# Side-chain swaps in a nanobody designed against LptE

The target was the LPS assembly lipoprotein LptE from an unclassified Paracoccus.

Target sequence: MGPEDAAVYDLDYRISAGVVAQAITPDEVTTRYSLNGTADFALTGPGGAMITQGRVSSFTSYSTTGTTISTLAAEGDARERLALMLADQVVTRLLAAASGLPD

Starting nanobody, numbered sequentially along the chain: EVQLVESGGGLVQPGGSLRLSCAASGFTFRDYTMAWFRQAPGKEREFVAESLDVNWTLYGASVVGRFTMSRDDSKNTVYLQMNSLRAEDTAVYYCAAARYPALGGDVDYWGQGTLVTVSS

Structure prediction before any mutation:
């Protein structure tokens, strides 16, 4: 996000994700989580003109079968992977909007 | 000094709504993950939601779709809008702040909590 780019075009987005337990040991300890995420986005251009908007979704998972440090790393890595997958989908939608549509 | 002050708890009927607030001070708010946890009587503390910044929110499975967390970095405040409340949502709700994601990590600061009772 650069200052000049923010002054001409404005991308609004919100990422929401839910965490769901995927695997539980017989002792009722969760050993795997799924992260299910969505990103809502809207791109507006000069004068507030709507260029494109939409919603994309993706998911990833991680394991919690290690030490506290390895669990923090796994959760952080899963968040990063999910964010990158959602970002890739948003970029794809933005590029499609730019590449030959009337707007 | 760091303070997290929750408000908005109370008694509500099933299917009802409540909005919780947490006012924060004593740290650089925008650099922290803000989170909500809850603890029902006789149960372990449960993750409810966390916000890394105004654009990124994670929810526990039991509340996703019903609760909405938001943060206002200009007011150093987080909110939890709770809709479609159920008896199982009865708990003390805690505001939390952490330098890392709160799910699976250490929370740096806790509030004192606000009680939400959903009577069936």
């Amino acid at each position: 996000m650069g200052p000049e780019d923010a002054a001409v075009y404005d991308l609004d987005y919100r990422i929401s994700a839910g965490v769901v337990a995927q695997a539980i040991t017989p002792d009722e300890v969760t050993t795997r989580y799924s992260l299910n995420g969505t990103a809502d986005f809207a791109l507006t251009g000069p004068g507030g003109a709507m260029i494109t908007q939409g919603r994309v979704s993706s998911f990833t998972s991680y394991s919690t079968t290690g030490t506290t440090i390895s669990t923090l790393a796994a959760e952080g890595d899963a968040r990063e992977r999910l964010a990158l997958m959602l970002a890739d989908q948003v970029v794809t939608r933005l590029l499609a909007a730019a590449s030959g549509l009337p707007d | 000094e760091v303070q997290l002050v929750e408000s908005g708890g109370g008694l509500v009927q099933p299917g009802g709504s409540l909005r919780l607030s947490c006012a924060a001070s004593g740290f650089t708010f925008r650099d922290y993950t803000m989170a909500w946890f809850r603890q029902a009587p006789g149960k372990e503390r449960e993750f409810v939601a966390e916000s890394l910044d105004v654009n990124w929110t994670l929810y526990g499975a039991s509340v996703v779709g019903r609760f909405t967390m938001s943060r206002d970095d200009s007011k150093n405040t987080v909110y939890l809008q709770m809709n479609s409340l159920r008896a199982e949502d009865t708990a003390v709700y805690y505001c939390a702040a952490a330098r890392y994601p709160a799910l699976g990590g250490d929370v740096d600061y806790w509030g004192q909590g606000t009680l939400v009772t959903v009577s069936s």

All structures and effects on binding described here were inferred by computation, not observed in experiments.

## 1. E50G+L52V

The CDR2 swaps E50G+L52V made the nanobody less likely to bind, by the model. They removed a negative charge and shortened a hydrophobic side chain, but neither design could be placed reliably on the target, so contacts offered no explanation. The starting design remained the parent, the best design so far.

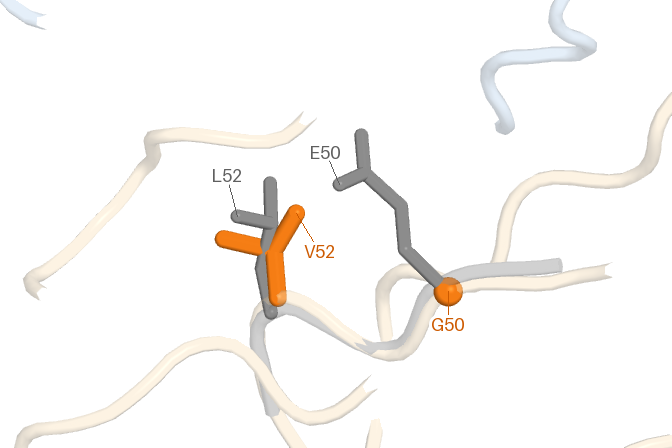
E50G+L52V, with the old binder laid onto the new pose, old side chains gray and new ones orange; no target residue (blue elsewhere) is near enough to draw. These views use one predicted model apiece and draw its polar contacts as dashes; the discussion ignores those that don't recur across predictions.

## 2. W56V+Y59T

With W56V+Y59T, also in CDR2, the model judged binding less likely. Both aromatic side chains gave way to small, branched ones. The binding position was still uncertain, leaving the cause unknown, and the parent was kept.

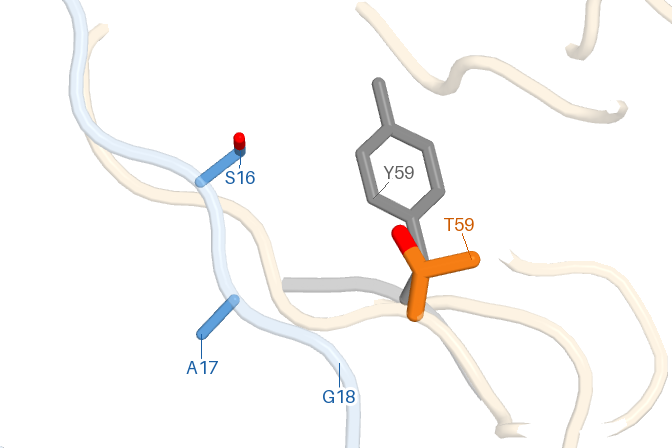
Y59T beside target S16, A17 and G18.

## 3. W56F+L58M

The CDR2 variant W56F+L58M was more likely to bind, by the model, and became the parent. A well-defined complex now emerged, with binder F56 against target I15 and binder M58 against target L35 and R79. A phenyl ring and a flexible methionine plausibly suited these nonpolar side chains and the arginine's aliphatic stem, though neither swap could be credited alone.

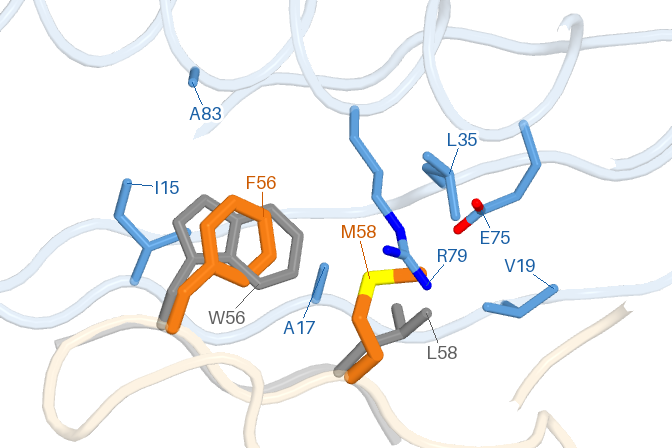
W56F+L58M among target I15, A17, V19, L35, E75, R79 and A83.

## 4. G104H

G104H, in CDR3, made binding far more likely in the model and was carried forward. The glycine had only grazed target T68 and L72. Histidine nestled against target Y33, Y62, T71 and E75 and hydrogen-bonded to Y62, suggesting that its polar ring suited this partly aromatic site between strands and helix. Binder Y100 also gained contact with target L72, while binder M58 exchanged target L35 for V19.

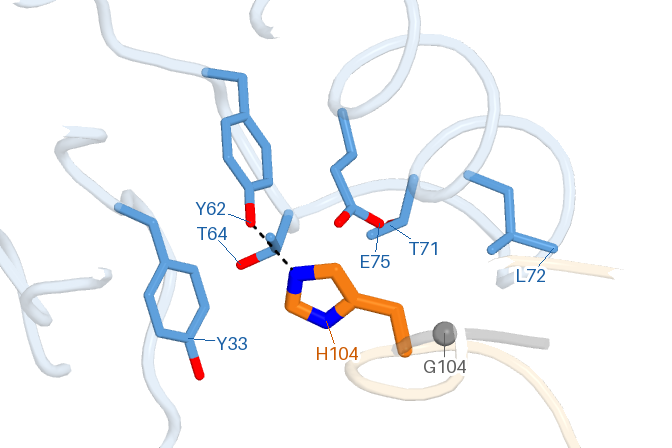
G104H with target Y33, Y62, T64, T71, L72 and E75.

## 5. T57F+Y100V

The model rated T57F+Y100V more likely to bind, making it the next parent. In CDR2, F57 kept the threonine's backbone hydrogen bonds to target strand residues I15 and A17 and added packing against target R14. In CDR3, V100 met target L72 as the tyrosine had.

Binder Y59 and the backbone of framework M69 gained hydrogen bonds to target R14, and binder M58 regained target L35. Fuller engagement of that arginine may have helped, but the swaps were not tested separately.

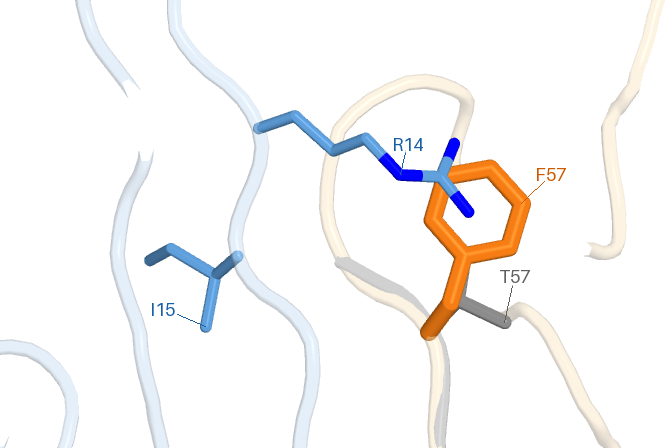
T57F next to target R14 and I15.

## 6. F56V+F57H

After F56V+F57H in CDR2, the nanobody was less likely to bind, by the model, and the parent stood. Binder F56 had rested on target I15 and R79, whereas valine scarcely reached I15. Binder H57 preserved the contacts of F57 and added a hydrogen bond to target R14, and binder M58 picked up target A17. Lost packing at position 56 may have outweighed these gains.

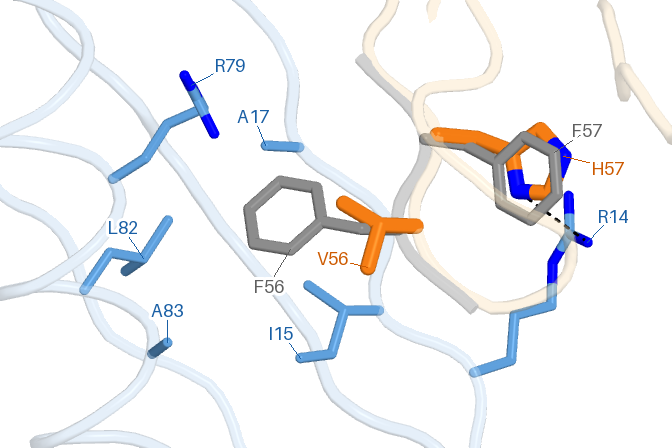
F56V+F57H with target R14, I15, A17, R79, L82 and A83.

## 7. H104P

The CDR3 swap H104P left the nanobody far less likely to bind in the model and was discarded. Proline held no stable contact where histidine had engaged target Y33, Y62, T71 and E75, and binder L103 also came away from target V19. Proline has neither an aromatic ring nor a hydrogen-bonding side chain, which probably explained much of the drop.

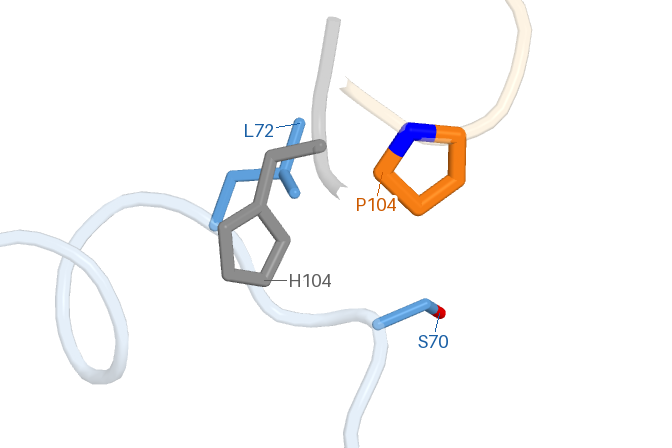
H104P near target S70 and L72, with the old binder laid onto the new pose.

## 8. P101V

By the model, P101V in CDR3 lowered the likelihood of binding, so proline stayed. It had sat against target R79, while valine only brushed target L72, E75 and R79. Binder M58 also lost target L35. The rigid proline may have held the loop in a shape that fitted the target helix.

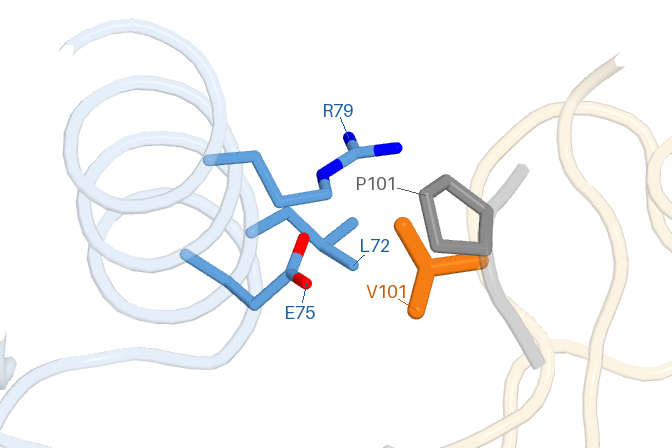
P101V facing target L72, E75 and R79.

## 9. L103R

L103R gave a variant less likely to bind, by the model, and was not retained. This CDR3 arginine kept the leucine's contact with target V19, adding a hydrogen bond to target Y62 and a salt bridge to target E75. Neighbouring binder H104, however, lost both its packing and its hydrogen bond with Y62, instead touching target L72 and bonding to E75. The new polar contacts apparently did not repay the disturbance to the histidine.

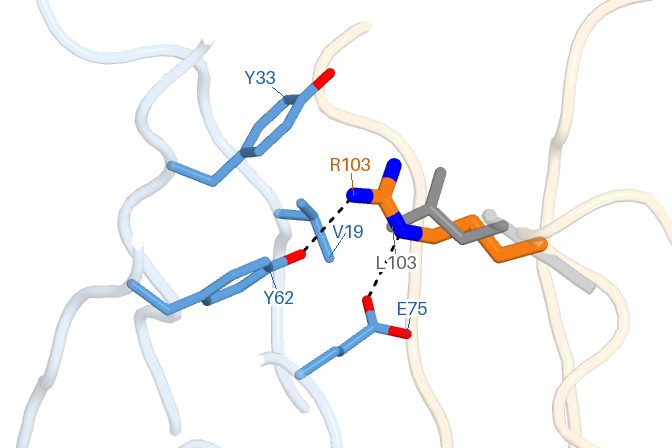
L103R with target V19, Y33, Y62 and E75.

## 10. Y59W

With Y59W in CDR2, modelled binding became far less likely, and the parent was unchanged. Tryptophan retained the packing on target S16 and the backbone hydrogen bonds to target A17 and V19. The tyrosine's hydrogen bond to target R14 disappeared, as did contact between framework V64 and target G18. These losses probably contributed, perhaps along with the larger ring, but did not clearly account for so steep a fall.

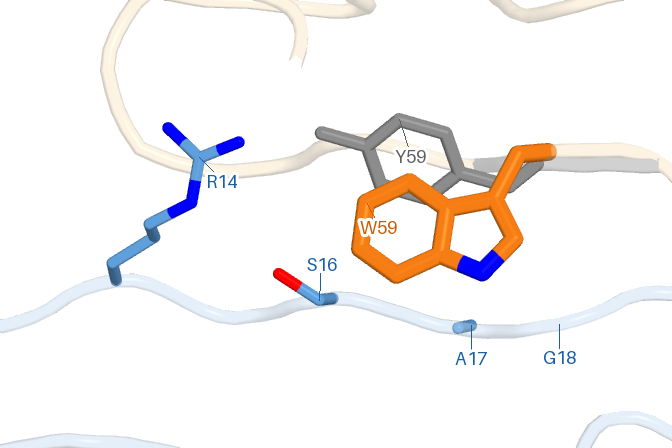
Y59W along target R14, S16, A17 and G18.

## 11. F56Q

The model found the CDR2 variant F56Q far less likely to bind, and it was set aside. Phenylalanine had lain against target I15 and R79; with glutamine, no dependable complex was predicted. A flexible polar amide was presumably a poor substitute for a broad hydrophobic ring.

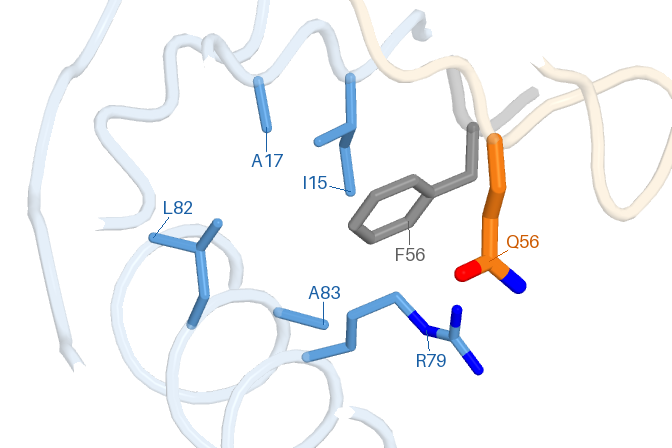
F56Q laid onto the parent's pose, with target I15, A17, R79, L82 and A83.

## 12. H104E

H104E in CDR3 was far less likely to bind, by the model, so histidine was retained. Glutamate formed no lasting contact, giving up the packing around target Y33 and Y62 and the hydrogen bond to Y62. Target E75 may have repelled it, although the similar result with proline pointed to loss of the histidine's fit as the shared cause.

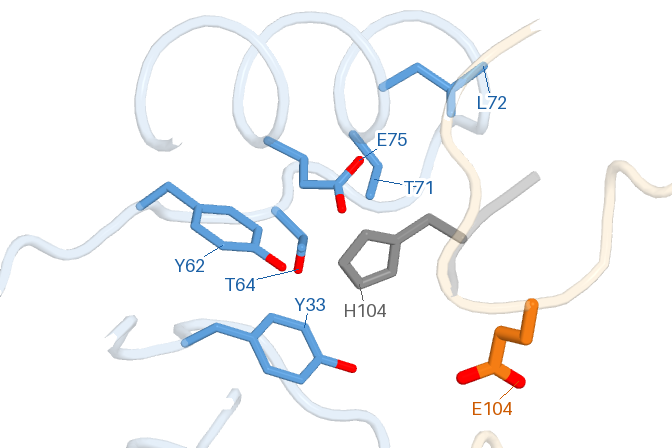
H104E with target Y33, Y62, T64, T71, L72 and E75.

## 13. L52D+Y59V

Together, the CDR2 swaps L52D+Y59V made binding less likely in the model and were dropped. Binder D52 replaced the leucine's packing on target R79 with a salt bridge. Binder V59 kept its backbone bonds but lost target R14 and S16. Binder M58 left target L35 and R79 and gained A17, while binder F57 gained target S16. The new contacts seemingly fell short of the old, though neither swap was isolated.

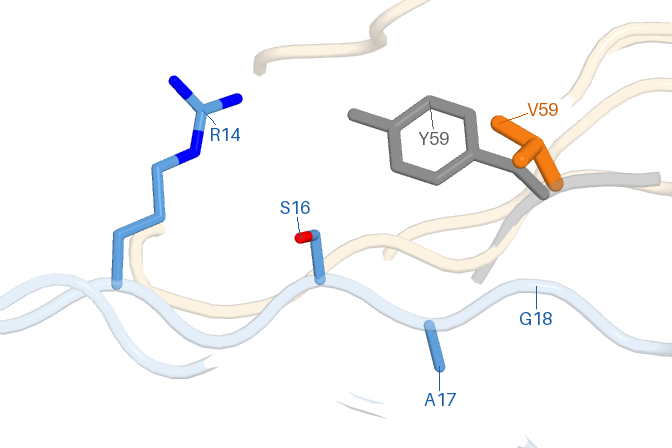
Y59V beside target R14, S16, A17 and G18.

## 14. N55Y+Y59D

The CDR2 variant N55Y+Y59D came out less likely to bind, by the model, and did not replace the parent. Binder Y55 still touched target Y13 but lacked the asparagine's hydrogen bond to it. Binder D59 traded packing on target S16 for a hydrogen bond, and lost its bonds to target R14 and the V19 backbone. Framework V64 also lost target G18. Either swap could have been responsible.

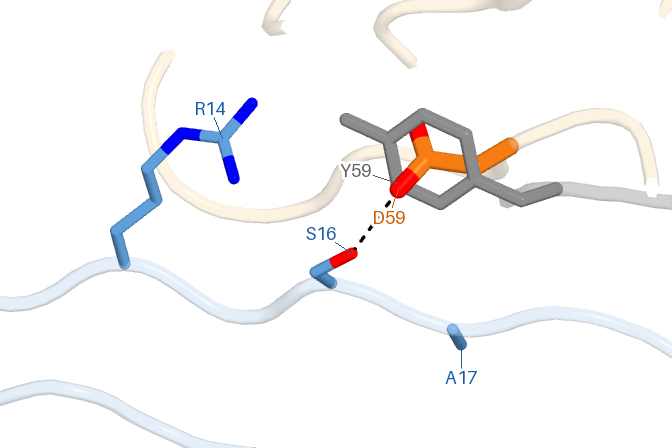
Y59D near target R14, S16 and A17.

## 15. Y59S+G105N

Binding was predicted to be less likely with Y59S+G105N, and the parent remained. In CDR2, serine maintained the backbone pairing but lost the tyrosine's contacts with target R14 and S16. In CDR3, glycine had only skimmed target L72, and asparagine merely skimmed T68 and L72. Position 59 therefore seemed the likelier cause, although glycine's flexibility could also have mattered.

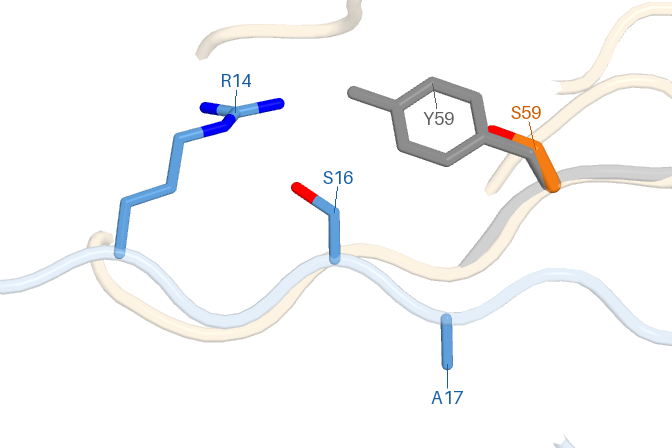
Y59S alongside target R14, S16 and A17.

## 16. M58D+Y59K

By the model, M58D+Y59K in CDR2 was far less likely to bind, and it was not carried forward. The nanobody could no longer be positioned reliably. Judging from the parent, aspartate put a charge where methionine had met the hydrophobic target residues V19 and L35, and lysine brought a like charge towards target R14. Either might have disrupted the interface.

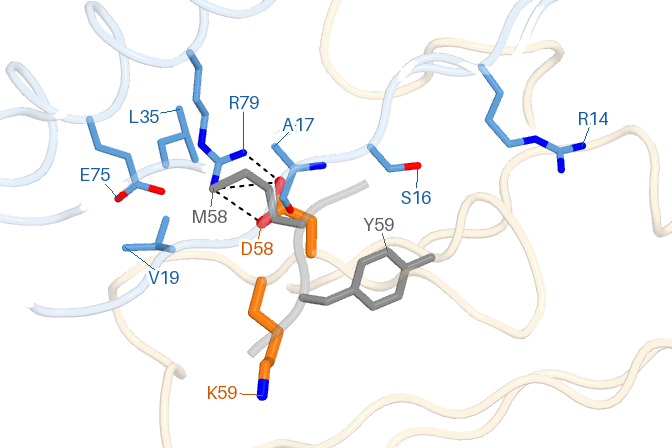
M58D+Y59K with target R14, S16, A17, V19, L35, E75 and R79.

## 17. F56W

F56W, which restored the starting residue in CDR2, left the nanobody about as likely to bind, by the model, so the parent was kept. Tryptophan covered target I15 and R79 as phenylalanine had and also reached A83, while binder Y59 lost its packing on target S16. Either aromatic ring appeared adequate in this background.

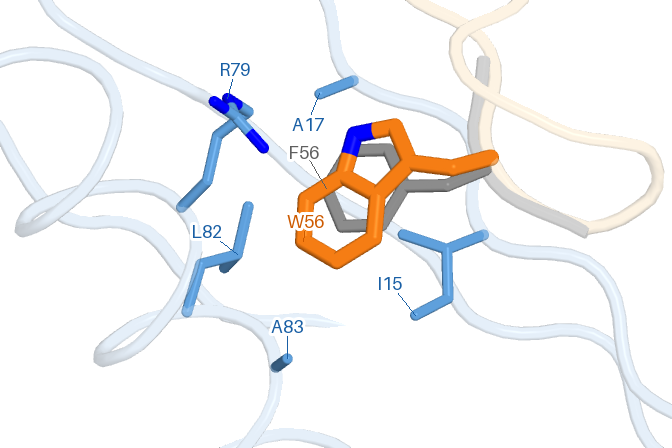
F56W among target I15, A17, R79, L82 and A83.

## The final design and what the predictions favored

The best design carried W56F+T57F+L58M+Y100V+G104H, accumulated in variants 3, 4 and 5. By the model, it was far more likely to bind than the starting nanobody, and its interface was predicted with confidence.

Final sequence: EVQLVESGGGLVQPGGSLRLSCAASGFTFRDYTMAWFRQAPGKEREFVAESLDVNFFMYGASVVGRFTMSRDDSKNTVYLQMNSLRAEDTAVYYCAAARVPALHGDVDYWGQGTLVTVSS

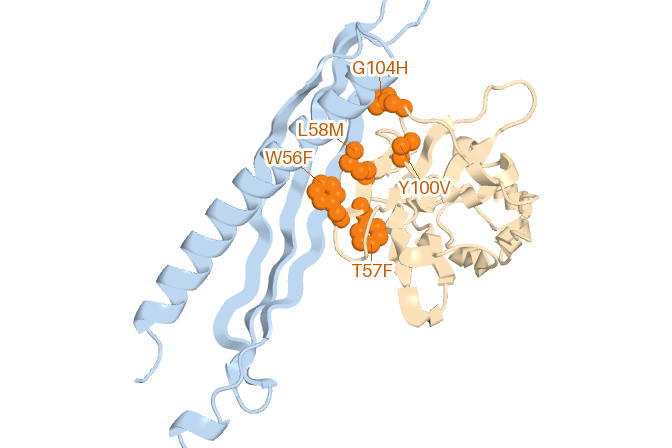
The final complex, with the target pale blue, the binder pale orange and side chains that differ from the start as orange spheres.

The predictions favored a binder that paired its backbone with the target strand at I15, A17 and V19, here through binder N55, F57, Y59 and A61. Along this stretch they favored an aromatic ring, phenylalanine or tryptophan, at binder position 56 against target I15 and R79, and tyrosine at 59 to hydrogen-bond with target R14. Phenylalanine at 57 and methionine at 58 added packing, although their support came only from paired swaps, as did that for binder L52 and N55.

In CDR3, the clearest preference was for histidine at 104, set against target Y33, Y62, T71 and E75 and hydrogen-bonded to Y62. Proline at 101 against target R79 and leucine at 103 against target V19 were each preferred to the one alternative tried, and valine sufficed at 100 to reach target L72.

The predictions argued against small or polar side chains at binder position 56 and against replacing binder Y59 or H104. They also discouraged adding charge at the expense of existing packing: variants that gained salt bridges to target E75 or R79 lost neighbouring contacts and were predicted less likely to bind.